Researcher: The site on the toxin CcdB from Burkholderiales mixes exposed hydrophobic side chains with arginines and open backbone groups. How does a small helical binder cover the greasy parts while satisfying the polar ones?

The target sequence is MAQFDVYTNPMADQRARIPYWLDLQSDHIAQLGSRVIIPLRTLSSMGPRIDGLQPLVTVGQQELCADVPSVASFPARLLKTPHSSIATQRHDLIAALDYLLSGF

The starting minibinder is SKERREARQALDAFAQLTQDIINAQGDKKKLKEIAAKVKEQIEKYKKSDTKDGKKFAGMFKSKLDDVEDLLKN

Predicted starting complex, target first:
């Protein structure tokens, strides 16, 4: 498991609105037993987005919203095999994290 | 500033409620309590006169939908 790995949302009842979770945990602290995750949610499940805080990403052919404010911790052992990685799209994700932590 | 304080409060509540939903592990009683807290946040930010206030209300409304998906099944 690596930073920017994408997982199918383990909470099956939410998958219509939140098909995936994104792992934001640094690879340097992977031994903590948990990962920091955010939902990747469908655009139809969103109200107005806050610019810079909720960037758009693409998983496969699907455009999704990275809902960075919904950051949470999840046990690493409960994350299965990653679906994919969006490490190539990290620029907007890192910028959104910076905004969340210090941009206000 | 009023806007900065409001945003920090909203974002802190988002993170906490997201964590609460995950920690509930499908417990319907806990999820109902979380839904009530989310509804309180919606009403709080619907009254906001700041630039981003209604956006926070919309974000909490999406969170309520997430919880309600878990309660329906």
């Amino acid at each position: 498991m690596a930073q920017f790995d994408v997982y199918t949302n383990p909470m099956a009842d939410q998958r219509a609105r939140i098909p995936y979770w994104l792992d934001l945990q640094s690879d340097h602290i992977a031994q903590l037993g948990s990962r920091v995750i955010i939902p990747l949610r469908t655009l139809s499940s969103m109200g107005p987005r806050i610019d810079g805080l909720q960037p758009l990403v693409t998983v496969g052919q699907q455009e999704l919203c990275a809902d960075v404010p919904s950051v949470a911790s999840f046990p690493a052992r409960l994350l299965k095999t990653p679906h994919s990685s969006i490490a190539t799209q990290r620029h907007d994700l890192i910028a959104a994290l910076d905004y969340l932590l210090s941009g206000f | 500033s009023k806007e900065r304080r409001e945003a920090r409060q909203a974002l802190d509540a988002f993170a906490q409620l997201t964590q609460d939903i995950i920690n509930a592990q499908g417990d319907k009683k806990k999820l109902k309590e979380i839904a009530a807290k989310v509804k309180e946040q919606i009403e709080k930010y619907k009254k906001s006169d700041t630039k981003d206030g209604k956006k926070f209300a919309g974000m909490f409304k999406s969170k309520l939908d997430d919880v309600e998906d878990l309660l329906k099944n």

Modeller: Every structure and outcome here is computed, so however believable, none is a measurement. The binder engages through helices 1 and 3. Each variant is compared with the reference, the best design so far, initially the starting one.

Researcher: What happens with Phe56→Met, Asp66→Asn and Asp69→Gly in the binder?

Modeller: The variant ranks far worse, with no reliable pose. In the reference, helix 3 rests Phe56 on target Ile50, while Asp66 and Asp69 form salt bridges with target Arg41 and Arg17. Removing both charges may be costly, and glycine tends to weaken helices.

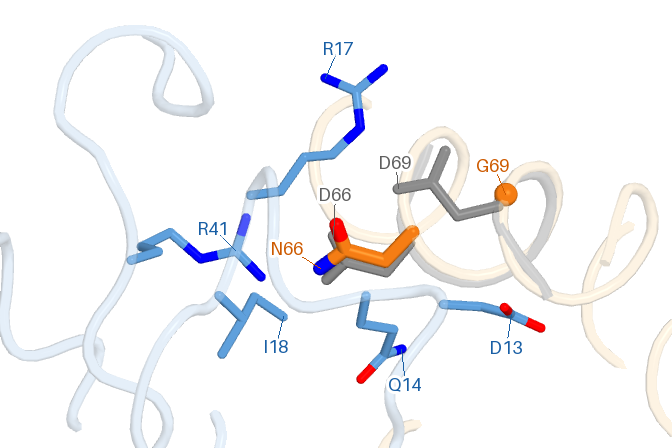
Asp66→Asn and Asp69→Gly overlaid on the reference pose near target Gln14, Arg17 and Arg41, with old side chains gray, new ones orange and target residues blue. Here and below, any dashes link polar atoms that lie close in one sampled model; some don't hold up in repeat predictions, and the text doesn't count them.

Researcher: And Phe56→Leu with Asp66→Glu?

Modeller: That ranks worse. Glu66 keeps the salt bridge to target Arg41 and contacts target Gln14 and Ile18, and binder Arg8 gains a hydrogen bond to the backbone of target Leu100. But Leu56 only grazes target Ile50, so losing the ring's coverage may outweigh those gains.

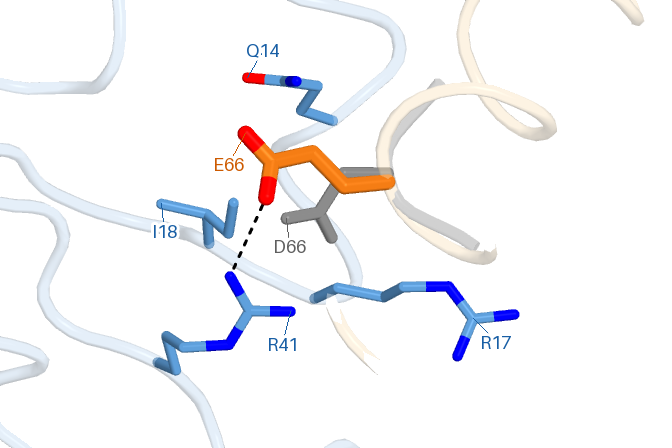
Asp66→Glu beside target Gln14, Arg17, Ile18 and Arg41.

Researcher: What about Leu11→Ile, Lys55→Gln and Asp65→Ile?

Modeller: Together they are computed to be strongly unfavorable, and the binder's placement becomes uncertain. Leu11, on helix 1, normally lies against target Pro69, Leu100 and Phe104, where isoleucine's earlier branching may fit poorly. Lys55, which touches target Ile50, and Asp65, paired with target Arg17, change too, so the cause is unresolved.

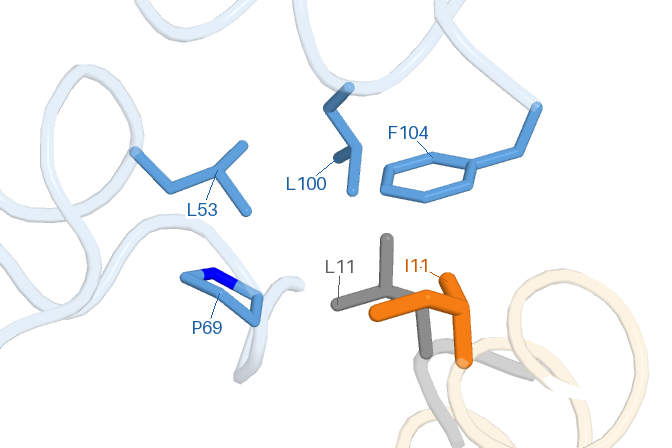
Leu11→Ile among target Leu53, Pro69, Leu100 and Phe104.

Researcher: How do Arg4→Trp and Asp66→Trp fare?

Modeller: They are expected to hurt badly. No dependable pose emerges to show whether Trp4 inherits Arg4's contact with target Phe104. Trp66 cannot form a salt bridge with target Arg41, and its bulk may crowd that polar patch.

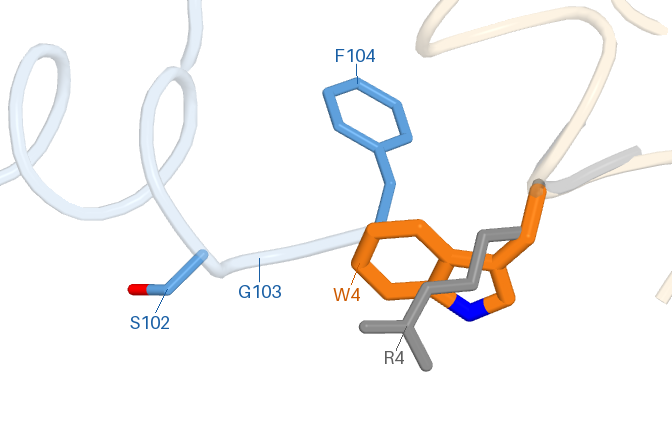
Arg4→Trp overlaid on the reference pose near target Ser102, Gly103 and Phe104.

Researcher: Take Lys55→Arg, Ser62→Ile and Asp66→Glu.

Modeller: This combination ranks much lower, without a settled binding mode. Isoleucine lacks the hydroxyl with which Ser62 hydrogen-bonds to the backbone of target Ser45. Glu66 was compatible with a pose earlier, which casts some suspicion on Ile62 or on Arg55, at the position touching target Ile50.

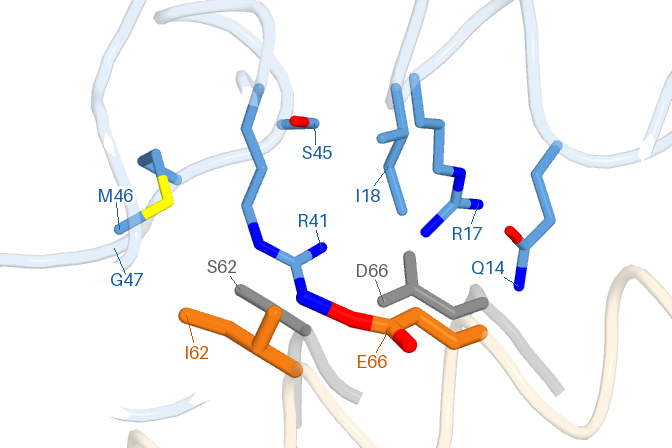
Asp66→Glu and Ser62→Ile near target Arg17, Arg41, Ser45 and Met46.

Researcher: On helix 1, what do Ala15→Ile, Gln19→Ser and Ile22→Tyr do?

Modeller: They rank far worse. Ile15 reaches target Leu100, and Tyr22 touches target Phe74 and hydrogen-bonds to the backbone of target Ser73. However, Ile22's contact with target Trp21 goes, and Ser19, probably too short, loses Gln19's hold on target Ala72 and Ser73. Binder Ser62 and Leu70 also lose contacts, suggesting a shift across the interface.

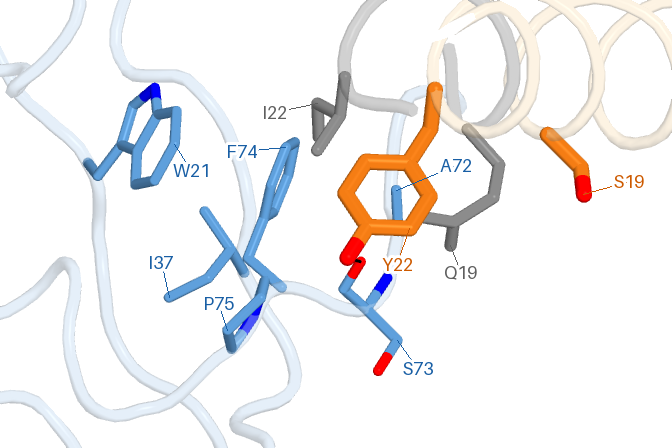
Ile22→Tyr and Gln19→Ser near target Trp21, Ala72, Ser73 and Phe74.

Researcher: Lys63 sits near the like-charged target Arg41. What about Lys63→Glu with Ile21→Leu?

Modeller: The pair is computed to be very unfavorable and yields no trustworthy pose. Ile21 only brushes target Met11 and Gln14, but Lys63 hydrogen-bonds to target Ser70. That bond may matter more than the repulsion, although Leu21 could also be responsible.

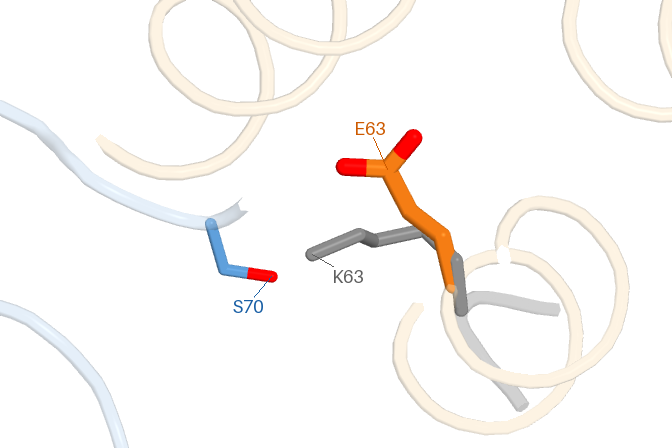
Lys63→Glu beside target Ser70.

Researcher: And Ser62→Lys, Asp65→Glu and Asp66→Lys?

Modeller: A much lower rank results, and the complex is poorly defined. Glu65 retains its charge, but the lysines replace Ser62's hydroxyl and Asp66's carboxylate with positive groups near target Arg17 and Arg41. Repulsion is a reasonable inference.

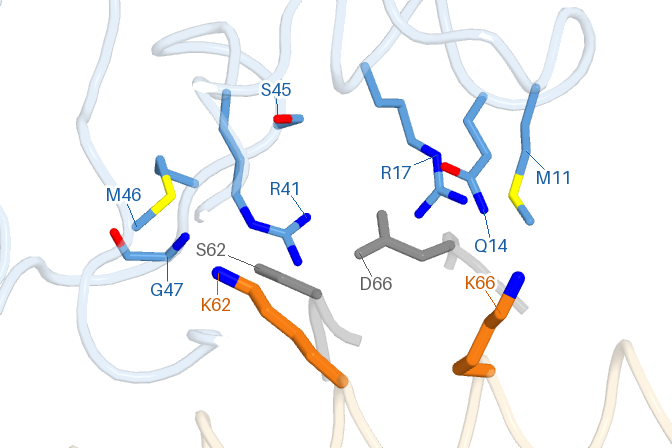
Ser62→Lys and Asp66→Lys near target Arg17, Arg41 and Ser45.

Researcher: What comes of Ile22→Phe with Asp65→Asn?

Modeller: These are expected to hurt considerably. Phe22 finds no lasting contact where Ile22 met target Trp21 and Phe74, and Asn65 loses the salt bridge to target Arg17. Binder Arg8 gains its bond to target Leu100, but binder Gln19 leaves target Ser73 and Leu11 leaves target Phe104. The larger ring may displace helix 1.

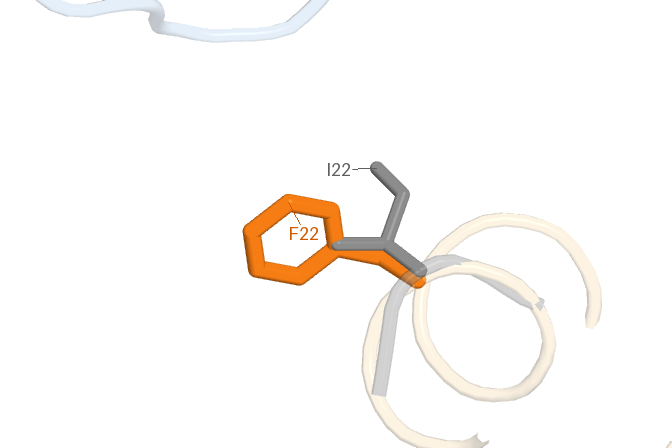
Ile22→Phe with the old binder overlaid on the new pose, and no target residue near enough to draw.

Researcher: How about Ala15→Val and Lys55→Phe?

Modeller: The variant ranks far lower, with no credible placement. Ala15 just skims target Pro69 and Val71, and Lys55 lies against target Ile50. More hydrophobic side chains might seem suitable there, so the contacts do not explain this result.

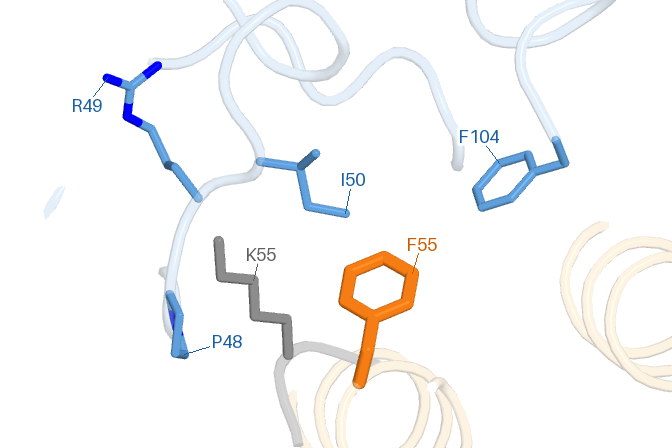
Lys55→Phe near target Pro48, Arg49, Ile50 and Phe104.

Researcher: And Ala7→Val with Phe56→Asp?

Modeller: The computed effect is heavily unfavorable, leaving the pose undetermined. Ala7 sits against target Phe104, where valine may be cramped. Aspartate replaces the ring covering target Ile50 with a short, charged group poorly suited to a hydrocarbon surface.

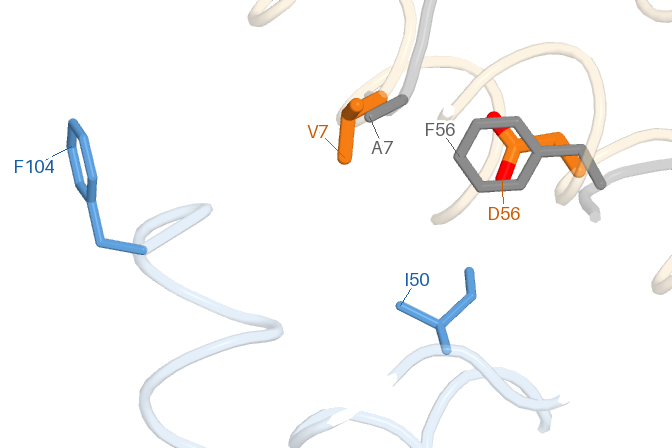
Ala7→Val and Phe56→Asp with target Ile50 and Phe104.

Researcher: What do Ile21→Val, Asp66→Asn and Asn73→Pro give?

Modeller: They rank much worse, and no pose is convincing. Asn66 again removes the charge facing target Arg41. Val21 trims a marginal contact, and proline restricts the binder's tail, where Asn73 touches target Asp13. Any of these could contribute.

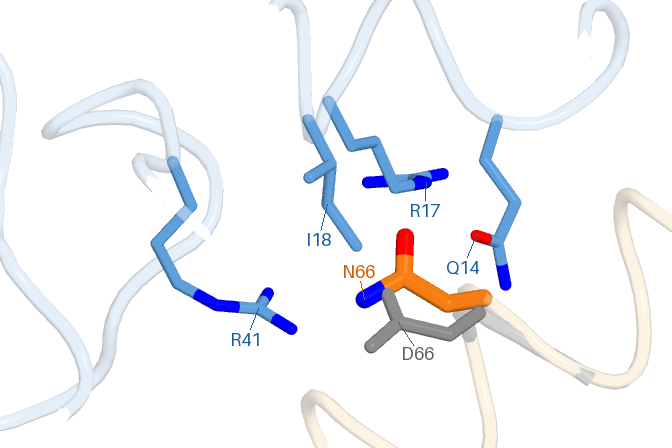
Asp66→Asn overlaid on the reference pose near target Gln14, Arg17, Ile18 and Arg41.

Researcher: Consider Leu11→Phe, Asp66→Asn and Leu70→Met.

Modeller: This set is expected to hurt severely, with no clear docking arrangement. Besides neutralizing Asp66, it reshapes Leu70's contact with target Met11 and Gln14 and puts a rigid ring into Leu11's hydrophobic niche, which may not accommodate it.

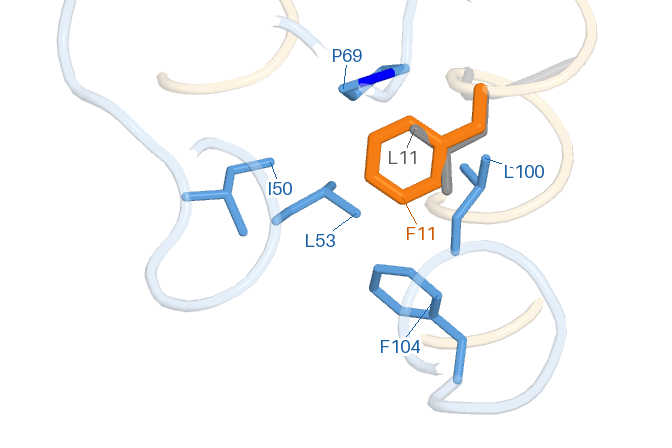
Leu11→Phe overlaid on the reference pose among target Ile50, Leu53, Pro69, Leu100 and Phe104.

Researcher: What happens with Ala15→Gln, Asp69→Glu and Asn73→Ser?

Modeller: The variant ranks better and becomes the reference, carrying all three forward. Gln15 lies against target Val71 and hydrogen-bonds to its backbone, which alanine's methyl cannot do. Binder Ser73 adds a hydrogen bond to target Asp13. Glu69 touches target Arg17, though the salt bridges from positions 65 and 69 disappear.

Elsewhere, binder Arg8, Lys55 and Ser62 gain hydrogen bonds with target Leu100, Arg49 and Arg17 respectively, while Lys55 leaves target Ile50. The new bonds plausibly compensate for the losses, but no single substitution can take the credit.

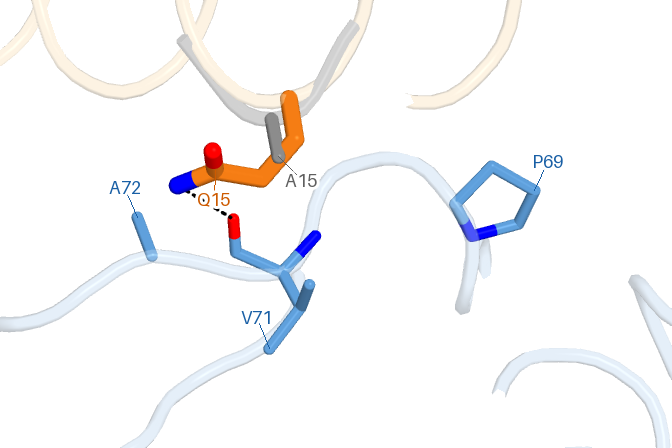
Ala15→Gln beside target Pro69, Val71 and Ala72.

Researcher: From there, what about Glu3→Asp and Phe14→Asn?

Modeller: They are computed to be favorable, and both join the reference. Phe14 rested on target Pro69 and Ser70, whereas Asn14 hydrogen-bonds to the former's backbone and to the latter. A small amide seems to suit these polar groups. Position 3 has no persistent target contact either way, making Asn14 the likelier cause, though it is not isolated.

Binder Lys55 also moves from target Pro48 and Arg49 back to Ile50, Ser62 meets target Met46, and Met59 leaves target Pro69.

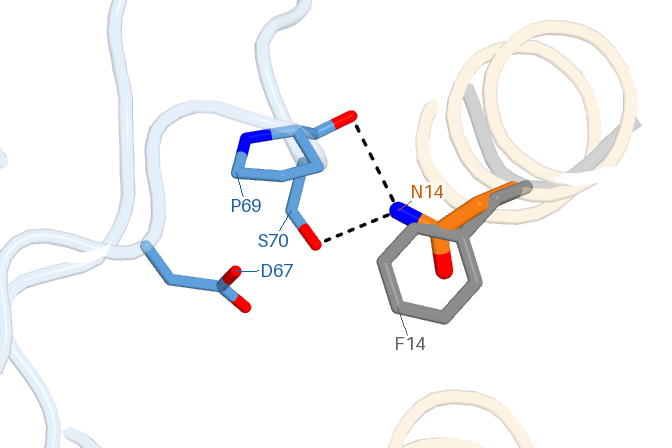
Phe14→Asn beside target Asp67, Pro69 and Ser70.

Researcher: And Leu11→Trp with Gln19→Tyr?

Modeller: That ranks far below the new reference and lacks a reliable pose. Leu11 is nested among target Leu53, Pro69, Leu100 and Phe104, probably too snugly for tryptophan. Tyrosine also removes the Gln19 amide that bonds to the backbone of target Ser73.

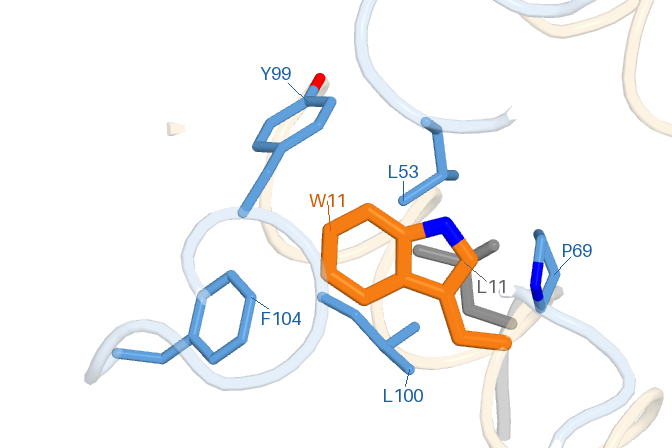
Leu11→Trp among target Leu53, Pro69, Tyr99, Leu100 and Phe104.

Researcher: What about Gln19→Arg and Lys55→Gln?

Modeller: They are expected to hurt, so the reference stands. Gln55 still touches target Ile50, but Arg19 loses target Ser73 and hardly reaches target Ala72. Binder Gln15 loses its hydrogen bond, Leu11 leaves target Leu53, and Phe56 leaves target Ile50. Gln19 may help hold the binder in register.

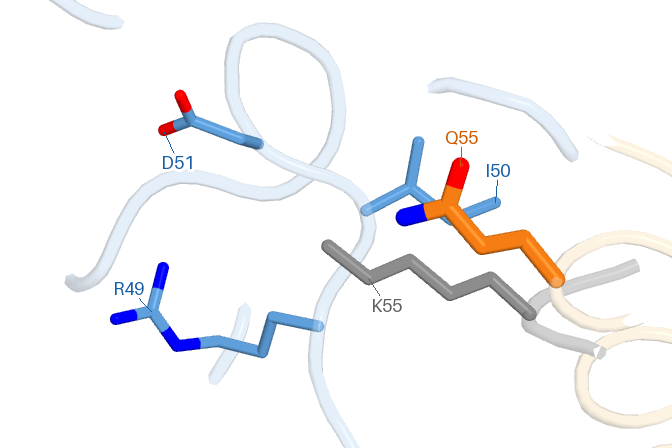
Lys55→Gln near target Arg49, Ile50 and Asp51.

Researcher: Which design is best overall?

Modeller: The one carrying Glu3→Asp, Phe14→Asn, Ala15→Gln, Asp69→Glu and Asn73→Ser. It ranks far better than the start, and its interface is confidently predicted.

Its sequence is SKDRREARQALDANQQLTQDIINAQGDKKKLKEIAAKVKEQIEKYKKSDTKDGKKFAGMFKSKLDDVEELLKS

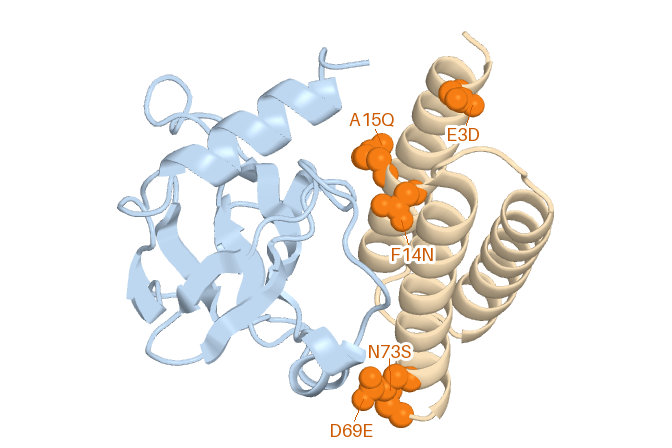
The final complex, with the target pale blue, the binder pale orange and side chains that differ from the start as orange spheres.

Researcher: So what does this target want from a binder?

Modeller: The predictions favor hydrophobic side chains of the right shape: binder Ala7 and Leu11 at the patch around target Phe104, Ile22 on target Trp21 and Phe74, Phe56 and Met59 on target Ile50, and Leu70 on target Met11. Along the target stretch from Pro69 to Ser73, they favor amides at binder positions 14, 15 and 19 that bond to exposed backbone, with Lys63 bonding to target Ser70. They also favor Asp66, which finally pairs with both target Arg17 and Arg41, and small hydroxyl side chains at binder positions 62 and 73.

They disfavor variants with aromatics at binder positions 11 or 22, valine or isoleucine at 15, or replacements for Gln19, Phe56, Lys63 or Asp66. Because substitutions always come in groups, each of these preferences is an inference.